Interviewer: One phenylalanine stands out on this target, because four side chains of the starting binder gather around it. The target is the flavodoxin domain-containing protein from Neglectibacter timonensis, and the binder is a nanobody. Here are both sequences.
Target: MKTLILYHSKTGFTERYAKWLAEALQGDCVPFQNRRKIDLSLYDRVVFGAGCHAGTIRKLKWLKDNLPKLAGKRVAVFCTGAMPPGSPEIERLLNGSFTPEEQNRLRAFYLWGGINYERMGLADRTLMSIFRKMLNKEQWEEQKEMAKAIAKSFDRTNPAYLEPLKEYLRADP
Starting nanobody: QVQLVESGGGLVQAEGSLRLSCLVSGDISSLIGIGWYRQAPGKQREFVARIFFDVFIFYADSVRGRFTISKDNSKKTLYLQMGSLQPEDTAVYYCRLIGLKDYWGQGTQVTVSS

Predicted complex (target, then binder):
Amino acid sequence: MKTLILYHSKTGFTERYAKWLAEALQGDCVPFQNRRKIDLSLYDRVVFGAGCHAGTIRKLKWLKDNLPKLAGKRVAVFCTGAMPPGSPEIERLLNGSFTPEEQNRLRAFYLWGGINYERMGLADRTLMSIFRKMLNKEQWEEQKEMAKAIAKSFDRTNPAYLEPLKEYLRADP
Amino acid sequence: QVQLVESGGGLVQAEGSLRLSCLVSGDISSLIGIGWYRQAPGKQREFVARIFFDVFIFYADSVRGRFTISKDNSKKTLYLQMGSLQPEDTAVYYCRLIGLKDYWGQGTQVTVSS
Repeated sequence: MKTLILYHSKTGFTERYAKWLAEALQGDCVPFQNRRKIDLSLYDRVVFGAGCHAGTIRKLKWLKDNLPKLAGKRVAVFCTGAMPPGSPEIERLLNGSFTPEEQNRLRAFYLWGGINYERMGLADRTLMSIFRKMLNKEQWEEQKEMAKAIAKSFDRTNPAYLEPLKEYLRADP
Repeated sequence: QVQLVESGGGLVQAEGSLRLSCLVSGDISSLIGIGWYRQAPGKQREFVARIFFDVFIFYADSVRGRFTISKDNSKKTLYLQMGSLQPEDTAVYYCRLIGLKDYWGQGTQVTVSS
């Protein structure tokens, strides 16, 4: 059974999970920039990994455009983000990212990553700065606590978070 | 370029319910959030409910538990479901897009009678 892990990573968290997963499944680990070199017909299982930022999963349009070519294959998506597992924002992100028809074709997973301001591009840093300023302008404690939580870079990656995704990929047909 | 069109306002009795809609059009690539604000006669405009990045939802304390904000991205529509309405909720309700540049709708009137 051949597995492809295609990933898009800007700050490294998604890449780390992709490489851990590829090692565990003995899969081909391919960065998104090399996507045109891939023959999808060679694979039984396809995993797409990307970071979430600004409430979206990056590069998801590519995956959706290629879903017809993935017919008959087991398809998984993972996204990495700063929110702790179990946060209600995660469910909203995943439910908002896929139509019901798309949800019949794939399984989506969330993996706790982090924030790396030092590797973040200028546009993304600017959006985060605006968000933090808006959170601090309001006098609501929950918004102030979120502003503190995202003020500095942090890393919460853990290979144990891949276990549900590995179980899905290894499950009998 | 960006347009916001509110609808769904009207007259409702106390303890009643109403759902506001805000249809969004135009280029929203630089936005971080969308939400509802309201302004009662003689008062300053105040925050009601807000979604940042499609996932982070915040409410003013005065509406928490009674109002629910949501969006339907396929319809490009923001909603505010208002329940247990009281006369103090009477106001013009505005849709707002938040980002590098802010955009406001023209508002929709909500009037709650006792």
Numbering simply runs along each chain, with no antibody scheme. Which phenylalanine is it, and what surrounds it?

Designer: It is the target's Phe131, on a helix. The binder's Ile32, Phe52, Phe53 and Phe56 all pack against it. Around that greasy center lie charged target residues: Glu89 and Arg92 on one side, Glu138 on another, where the binder's Arg50 forms a salt bridge. Each structure and each effect discussed here is a structure prediction model's computed view of the interface, with no experiment behind it.

Interviewer: Then the start is the first reference. Take F53N+L100T. Phe53, in CDR2, packs on the target's Ala54 and Phe131, and its backbone hydrogen-bonds with the backbone of Gly55. Leu100, in CDR3, packs on Thr126 and Ile130. Gain, loss or no change?

Designer: Loss, by prediction, so the reference stands. The model settles on no reliable pose, which leaves no new contacts to read. Both changes swap a greasy side chain for a polar one, probably a poor match for this surface, but the pair can't say which matters more.

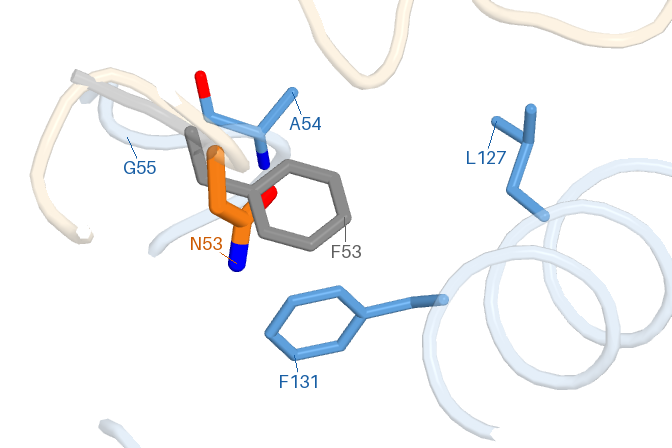
The old Phe53 is gray and the new Asn53 orange, beside the target's Ala54, Gly55, Leu127 and Phe131 in blue. In every panel, a dashed line is a polar contact in that particular model; the text counts only contacts that most of the models share.

Interviewer: Next is F58Y, late in CDR2. Phe58 packs on the target's Leu135, Glu142, Gln143 and Met146. I only have budget for variants that improve binding. Does it qualify?

Designer: It doesn't; predicted binding is flat, and the reference stays put. Tyr58 keeps Leu135, Glu142 and Gln143 but gives up Met146. The ring remains, and the added hydroxyl is probably tolerated because this patch is partly polar.

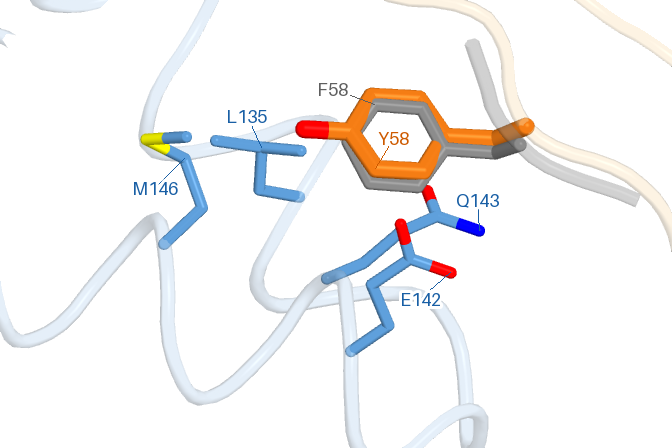
F58Y beside the target's Leu135, Glu142, Gln143 and Met146.

Interviewer: V55I, also in CDR2. Val55 packs on the target's Glu89, Arg92 and Leu93, and its backbone hydrogen-bonds to Arg92. In which direction does the change shift affinity?

Designer: Upward; affinity likely rises, and this design becomes the reference. Ile55 keeps all of those contacts, backbone bond included, and adds Gly55 and Met83. The likely reason is size: the longer greasy side chain covers more of the surface. Elsewhere, Phe47 gains Glu138 while Ile32 loses Leu127.

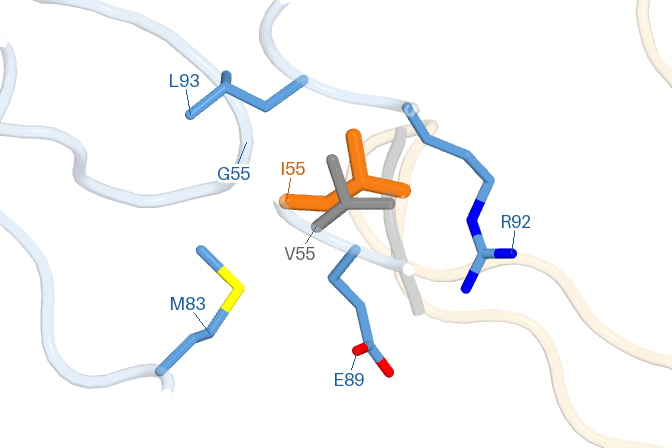
V55I beside the target's Gly55, Met83, Glu89, Arg92 and Leu93.

Interviewer: On that reference, F52N. Phe52 sits in CDR2 and packs on the target's Phe131 and Met134. What's the change likely to do to binding?

Designer: Likely nothing, so V55I remains the reference. Asn52 keeps Phe131 and loses Met134. Neighbors shift too: Ile32 regains Leu127, Tyr37 hydrogen-bonds to Glu138, and Arg50 packs on Met134 rather than Glu138. Those shifts may offset the lost greasy contact.

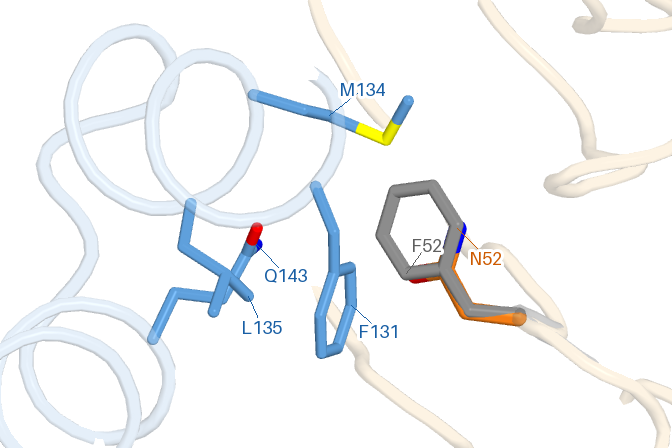
F52N beside the target's Phe131, Met134, Leu135 and Gln143.

Interviewer: F56Y, in the middle of CDR2. Phe56 packs on the target's Met83, Glu89, Phe131 and Met146. Would a tyrosine make the binder better?

Designer: Probably not; it looks worse in the predictions, and the reference holds. No dependable pose comes back, so there are no new contacts to compare. The change adds only a hydroxyl, which suggests that this mostly greasy pocket has little use for a polar group.

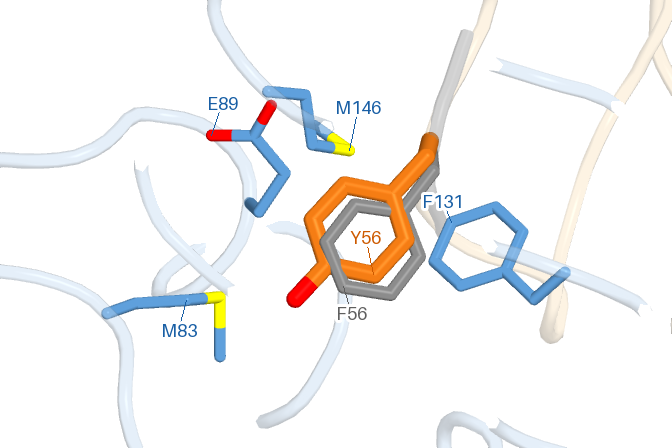
F56Y beside the target's Met83, Glu89, Phe131 and Met146.

Interviewer: Back to position 53, with F53L. In the reference, Phe53 packs on the target's Ala54 and Phe131. Does leucine render the binder less effective?

Designer: Yes, much less effective by prediction, and the reference is kept. The model again finds no pose it trusts. Leucine is greasy too, so greasiness alone doesn't seem to be enough; the flat aromatic ring is probably what counts beside Phe131.

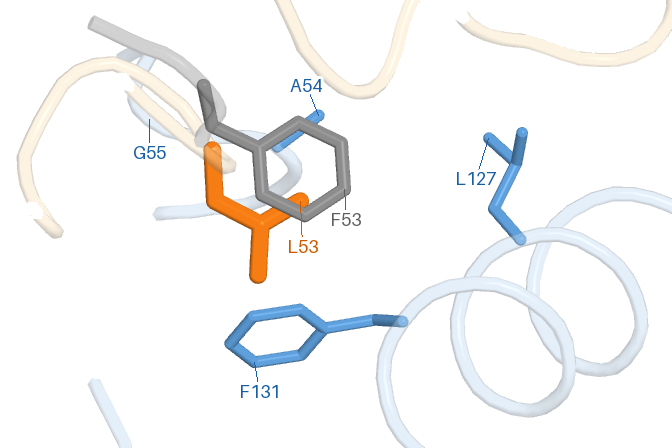
F53L beside the target's Ala54, Gly55, Leu127 and Phe131.

Interviewer: I55G+G99E. Ile55 packs on the target's Gly55, Met83, Glu89, Arg92 and Leu93, with its backbone bond to Arg92. Gly99, in CDR3, only grazes Ile130. Gain, loss or no change?

Designer: Loss, and a large one as modelled, so both changes are dropped. The pose isn't reliable. Glycine removes the whole side chain at 55, which fits the loss, but Glu99 arrives at the same time and its share can't be separated.

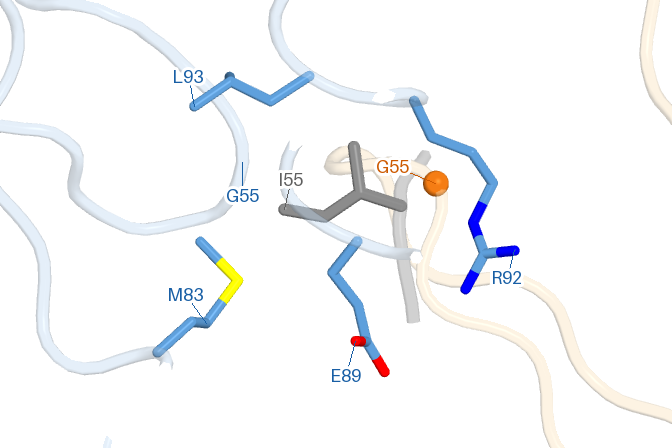
I55G, laid onto the earlier design's pose, beside the target's Gly55, Met83, Glu89, Arg92 and Leu93.

Interviewer: F53W, then. The residue being replaced is still the Phe53 that packs on Ala54 and Phe131. Does it qualify for a budget that pays only for improvement?

Designer: It qualifies; predicted binding goes up, and the reference now carries Trp53 along with Ile55. The tryptophan keeps Ala54 and Phe131 and reaches Met128 as well, while Ile32 regains Leu127. A larger aromatic surface is the likely reason.

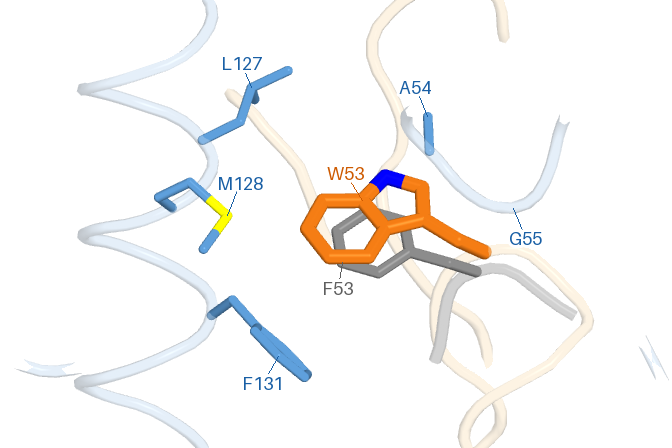
F53W beside the target's Ala54, Gly55, Leu127, Met128 and Phe131.

Interviewer: W53M, at the same spot. Trp53 packs on the target's Ala54, Met128 and Phe131. Which way does affinity move?

Designer: Downward; affinity likely drops, and by a lot. Trp53 stays in the reference. Met53 still packs on Ala54 and Phe131 and loses only Met128, so the contact list understates the damage. Methionine is greasy but has no ring, and that probably explains it.

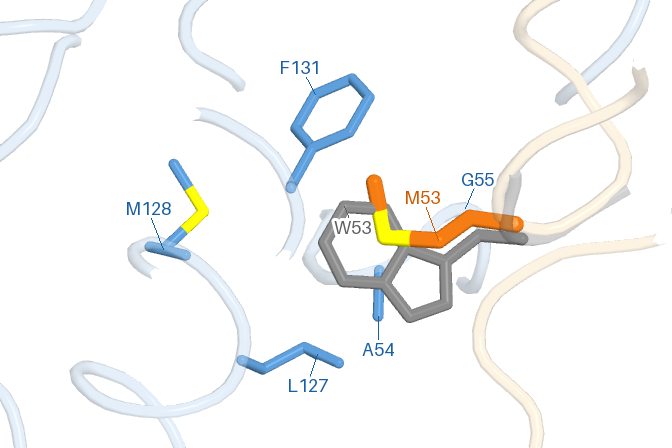
W53M beside the target's Ala54, Gly55, Leu127, Met128 and Phe131.

Interviewer: F52Y+I57F, both in CDR2. Phe52 packs on the target's Phe131 and Met134, and Ile57 packs on Arg92. What is the pair likely to do to binding?

Designer: Likely diminish it, so the reference is unchanged. Tyr52 still packs on Phe131 and Met134, and Phe57 still packs on Arg92. The contacts don't explain the predicted loss, and the pair doesn't show which change causes it.

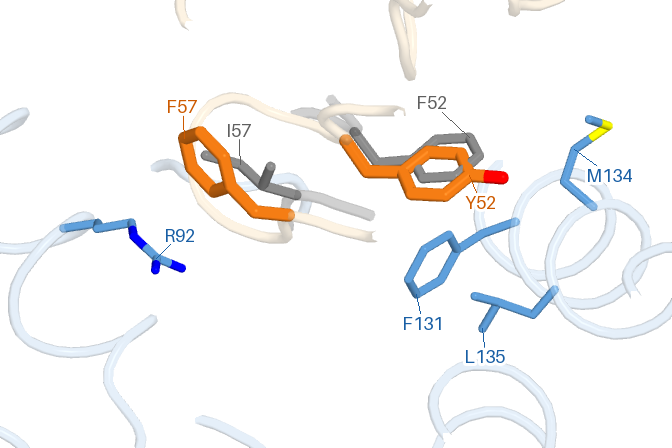
F52Y and I57F beside the target's Arg92, Phe131, Met134 and Leu135.

Interviewer: R50Y+F56W. Arg50, in CDR2, has a salt bridge with the target's Glu138, a hydrogen bond to Gln143, and another to the backbone of Met134. Phe56 packs on Met83, Glu89, Phe131 and Met146. Would the pair make the binder better?

Designer: Probably not; it looks far worse in the model, and neither change is carried forward. No trustworthy pose emerges. Tyrosine can't replace arginine's positive charge opposite Glu138, which may be part of the trouble, but this design can't separate that from the effect of Trp56.

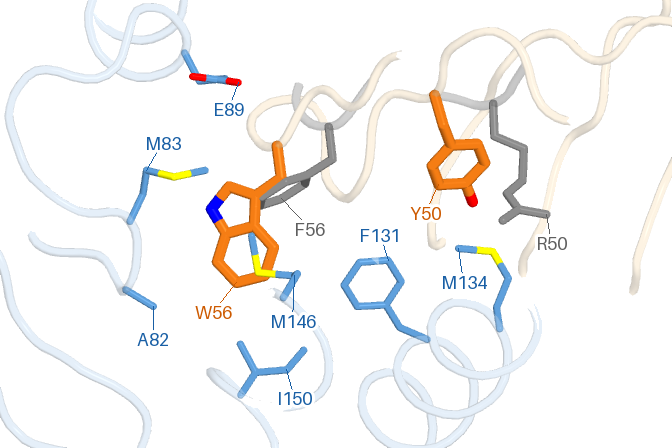
F56W and R50Y beside the target's Ala82, Met83, Glu89, Phe131, Met134, Met146 and Ile150.

Interviewer: F58W. In the current reference, Phe58 packs on the target's Leu135, Gln143 and Met146. Does tryptophan render the binder less effective?

Designer: Yes, less effective by prediction; Phe58 stays. Trp58 keeps all three contacts and adds Phe131, yet its neighbors lose ground: Phe47 and Arg50 no longer pack on Glu138, and Arg50 loses its hydrogen bond to Gln143. The extra bulk probably crowds them.

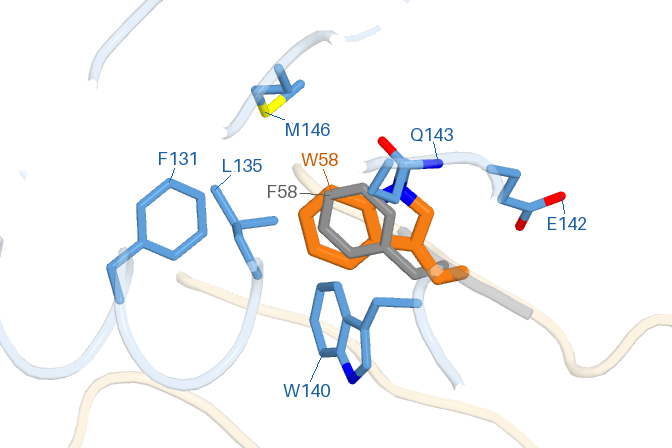
F58W beside the target's Phe131, Leu135, Trp140, Glu142, Gln143 and Met146.

Interviewer: R50Y on its own. Arg50 has the same partners as before: Glu138, Gln143 and the backbone of Met134. Gain, loss or no change?

Designer: Loss, again a large one as predicted, and Arg50 is retained. There is no reliable pose to inspect. Losing the positive charge that faces Glu138 is the likely reason. This change alone is enough for a large loss, so the earlier pair says little about Trp56.

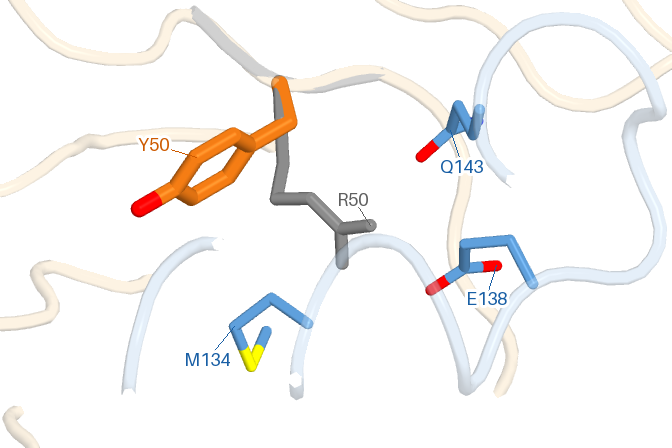
R50Y, laid onto the earlier design's pose, beside the target's Met134, Glu138 and Gln143.

Interviewer: I32H+R96L. Ile32, in CDR1, packs on the target's Leu127, Ile130 and Phe131. Arg96, in CDR3, only brushes Met134. Does this pair qualify as an improvement?

Designer: It qualifies; predicted binding goes up, and both changes join Ile55 and Trp53 in the reference. His32 packs only on Ile130, and Leu96 makes no steady contact. Nearby, Tyr37 packs on and hydrogen-bonds to Glu138, and Phe52 adds Ile130, while Arg50 stops packing on Glu138 but keeps its salt bridge. These mixed contacts give no clear reason, and the credit belongs to the pair.

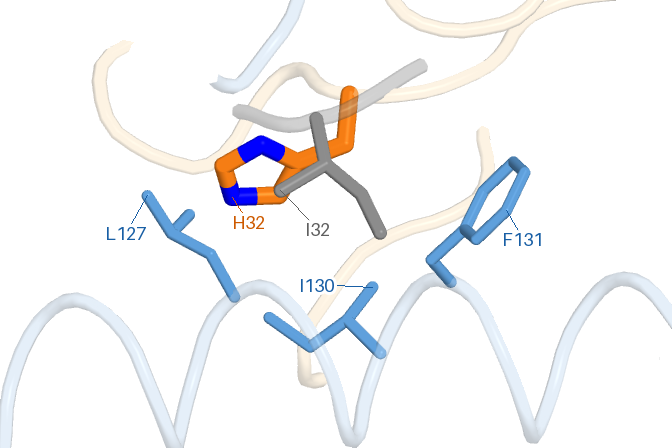
I32H beside the target's Leu127, Ile130 and Phe131.

Interviewer: R50M+W53M on the new reference. Arg50 packs on the target's Met134, with its salt bridge to Glu138 and hydrogen bond to Gln143. Trp53 packs on Ala54, Leu127 and Phe131. Which way does affinity shift?

Designer: Downward; affinity likely drops sharply, and the reference stays. The model offers no firm pose. W53M alone already brings a large predicted loss on an earlier reference. Methionine at 50 also lacks the charge to pair with Glu138, though its own share isn't isolated.

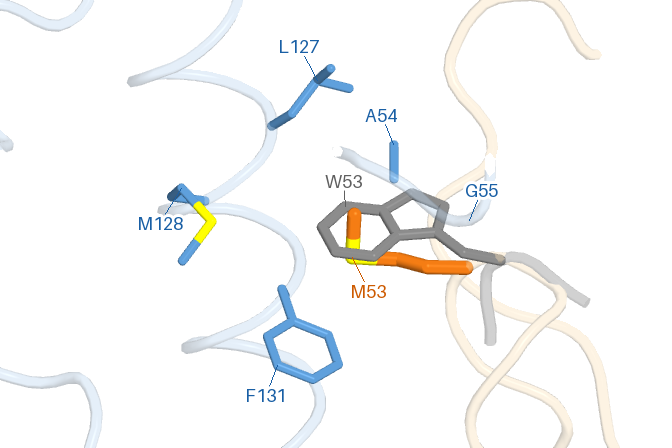
W53M, laid onto the earlier design's pose, beside the target's Ala54, Gly55, Leu127, Met128 and Phe131.

Interviewer: W53D+I55V. Trp53 has the partners just listed. Ile55 packs on the target's Gly55, Glu89, Arg92 and Leu93, and its backbone bonds to Arg92. What's the likely effect on binding?

Designer: Likely a large reduction, so neither change is kept. The binder lands in a different pose: Asp53 packs on the target's Trp112 and Arg156, forming a salt bridge with Arg156, and Val55 packs on Ala149. A negative charge probably suits Arg156 better than the greasy surface it leaves, though the two changes come together.

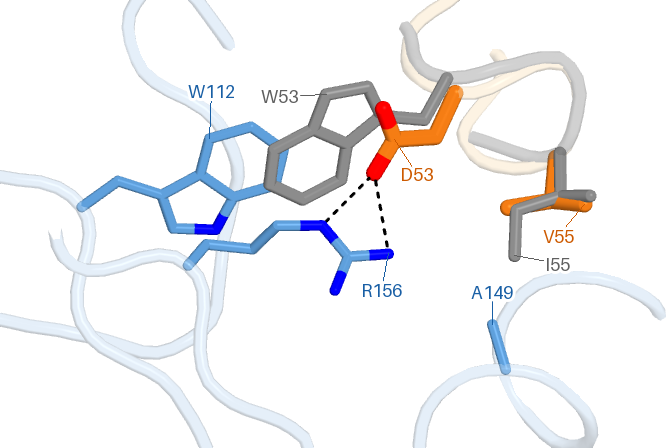
W53D and I55V, with the old binder laid onto the new pose, beside the target's Trp112, Ala149 and Arg156.

Interviewer: W53F+I55V, which puts the starting residues back at both positions. The old contacts are the same as in the previous design. Would this make the binder better?

Designer: Probably not; it looks worse in the predictions, and Trp53 and Ile55 remain. Phe53 keeps Ala54 and Phe131 but loses Leu127, while Val55 keeps every listed contact. Less greasy surface at both positions fits the loss, and it agrees with the separate gains from V55I and F53W.

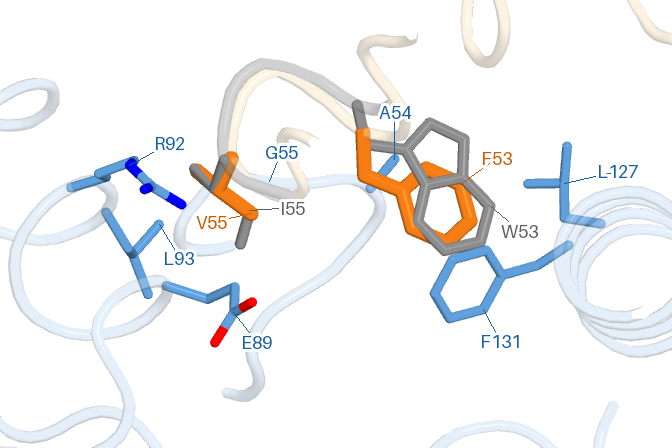
I55V and W53F beside the target's Ala54, Gly55, Glu89, Arg92, Leu93, Leu127 and Phe131.

Interviewer: S29F+L100E. Ser29, in CDR1, has no steady contact with the target. Leu100, in CDR3, packs on Ile130. Does the pair render the binder less effective?

Designer: No, more effective by prediction, and the pair enters the reference. Phe29 still has no steady contact. Glu100 packs on Thr126 and Ile130, Ile55 regains Met83, and Leu96 now packs on Lys137. A negative charge may suit a region that holds Lys133 and Lys137, but no salt bridge from Glu100 appears, and the credit is shared with Phe29.

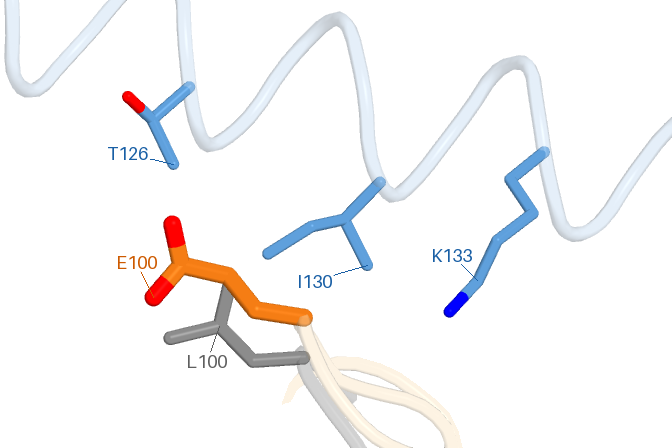
L100E beside the target's Thr126, Ile130 and Lys133.

Interviewer: So which design is the overall best, and how does it differ from the start?

Designer: It is this latest reference, with S29F, I32H, F53W, V55I, R96L and L100E. It is predicted to be far better than the start, with a confidently modelled interface.
Best design: QVQLVESGGGLVQAEGSLRLSCLVSGDIFSLHGIGWYRQAPGKQREFVARIFWDIFIFYADSVRGRFTISKDNSKKTLYLQMGSLQPEDTAVYYCLLIGEKDYWGQGTQVTVSS

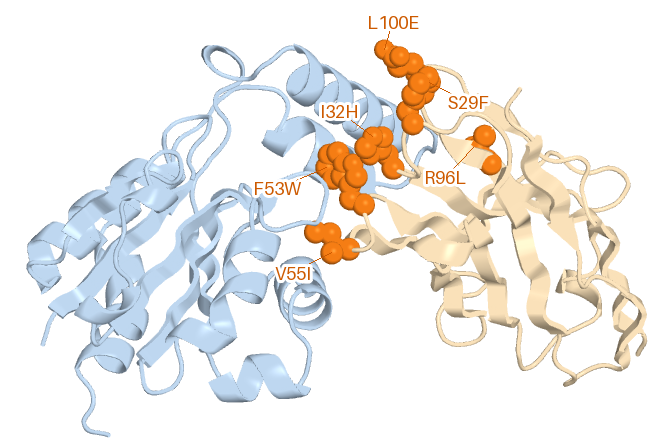
The whole final complex, target pale blue and binder pale orange, with the side chains that differ from the start as orange spheres.

Interviewer: What does this target want from a binder?

Designer: The predictions favor a large aromatic at 53, against the target's Ala54, Leu127 and Phe131. Tryptophan beats phenylalanine there, and leucine or methionine costs a great deal. Asparagine and aspartate also appear only in losing designs, though always alongside another change.

Position 55 favors a branched, greasy side chain beside Met83, Arg92 and Leu93, with isoleucine ahead of valine. Position 50 favors arginine, whose charge pairs with Glu138; tyrosine alone is badly predicted there. Position 56 favors plain phenylalanine over tyrosine, and tryptophan is unresolved. Position 58 accepts phenylalanine or tyrosine, but tryptophan looks too big. Position 52 is more forgiving, since asparagine changes nothing.

CDR3 is less certain. Glu100 arrives in a winning pair and Thr100 in a losing one, so neither is proven alone. In the final model, the binder's Asp102 forms salt bridges with Lys133 and Lys137, which makes acidic side chains reasonable there. His32 with Leu96 also helps only as a pair.

What to avoid, then, is losing the ring at 53, losing the positive charge at 50, or adding a hydroxyl at 56. A fuller contact list isn't a safe guide either: Trp58 gains a contact and still looks worse.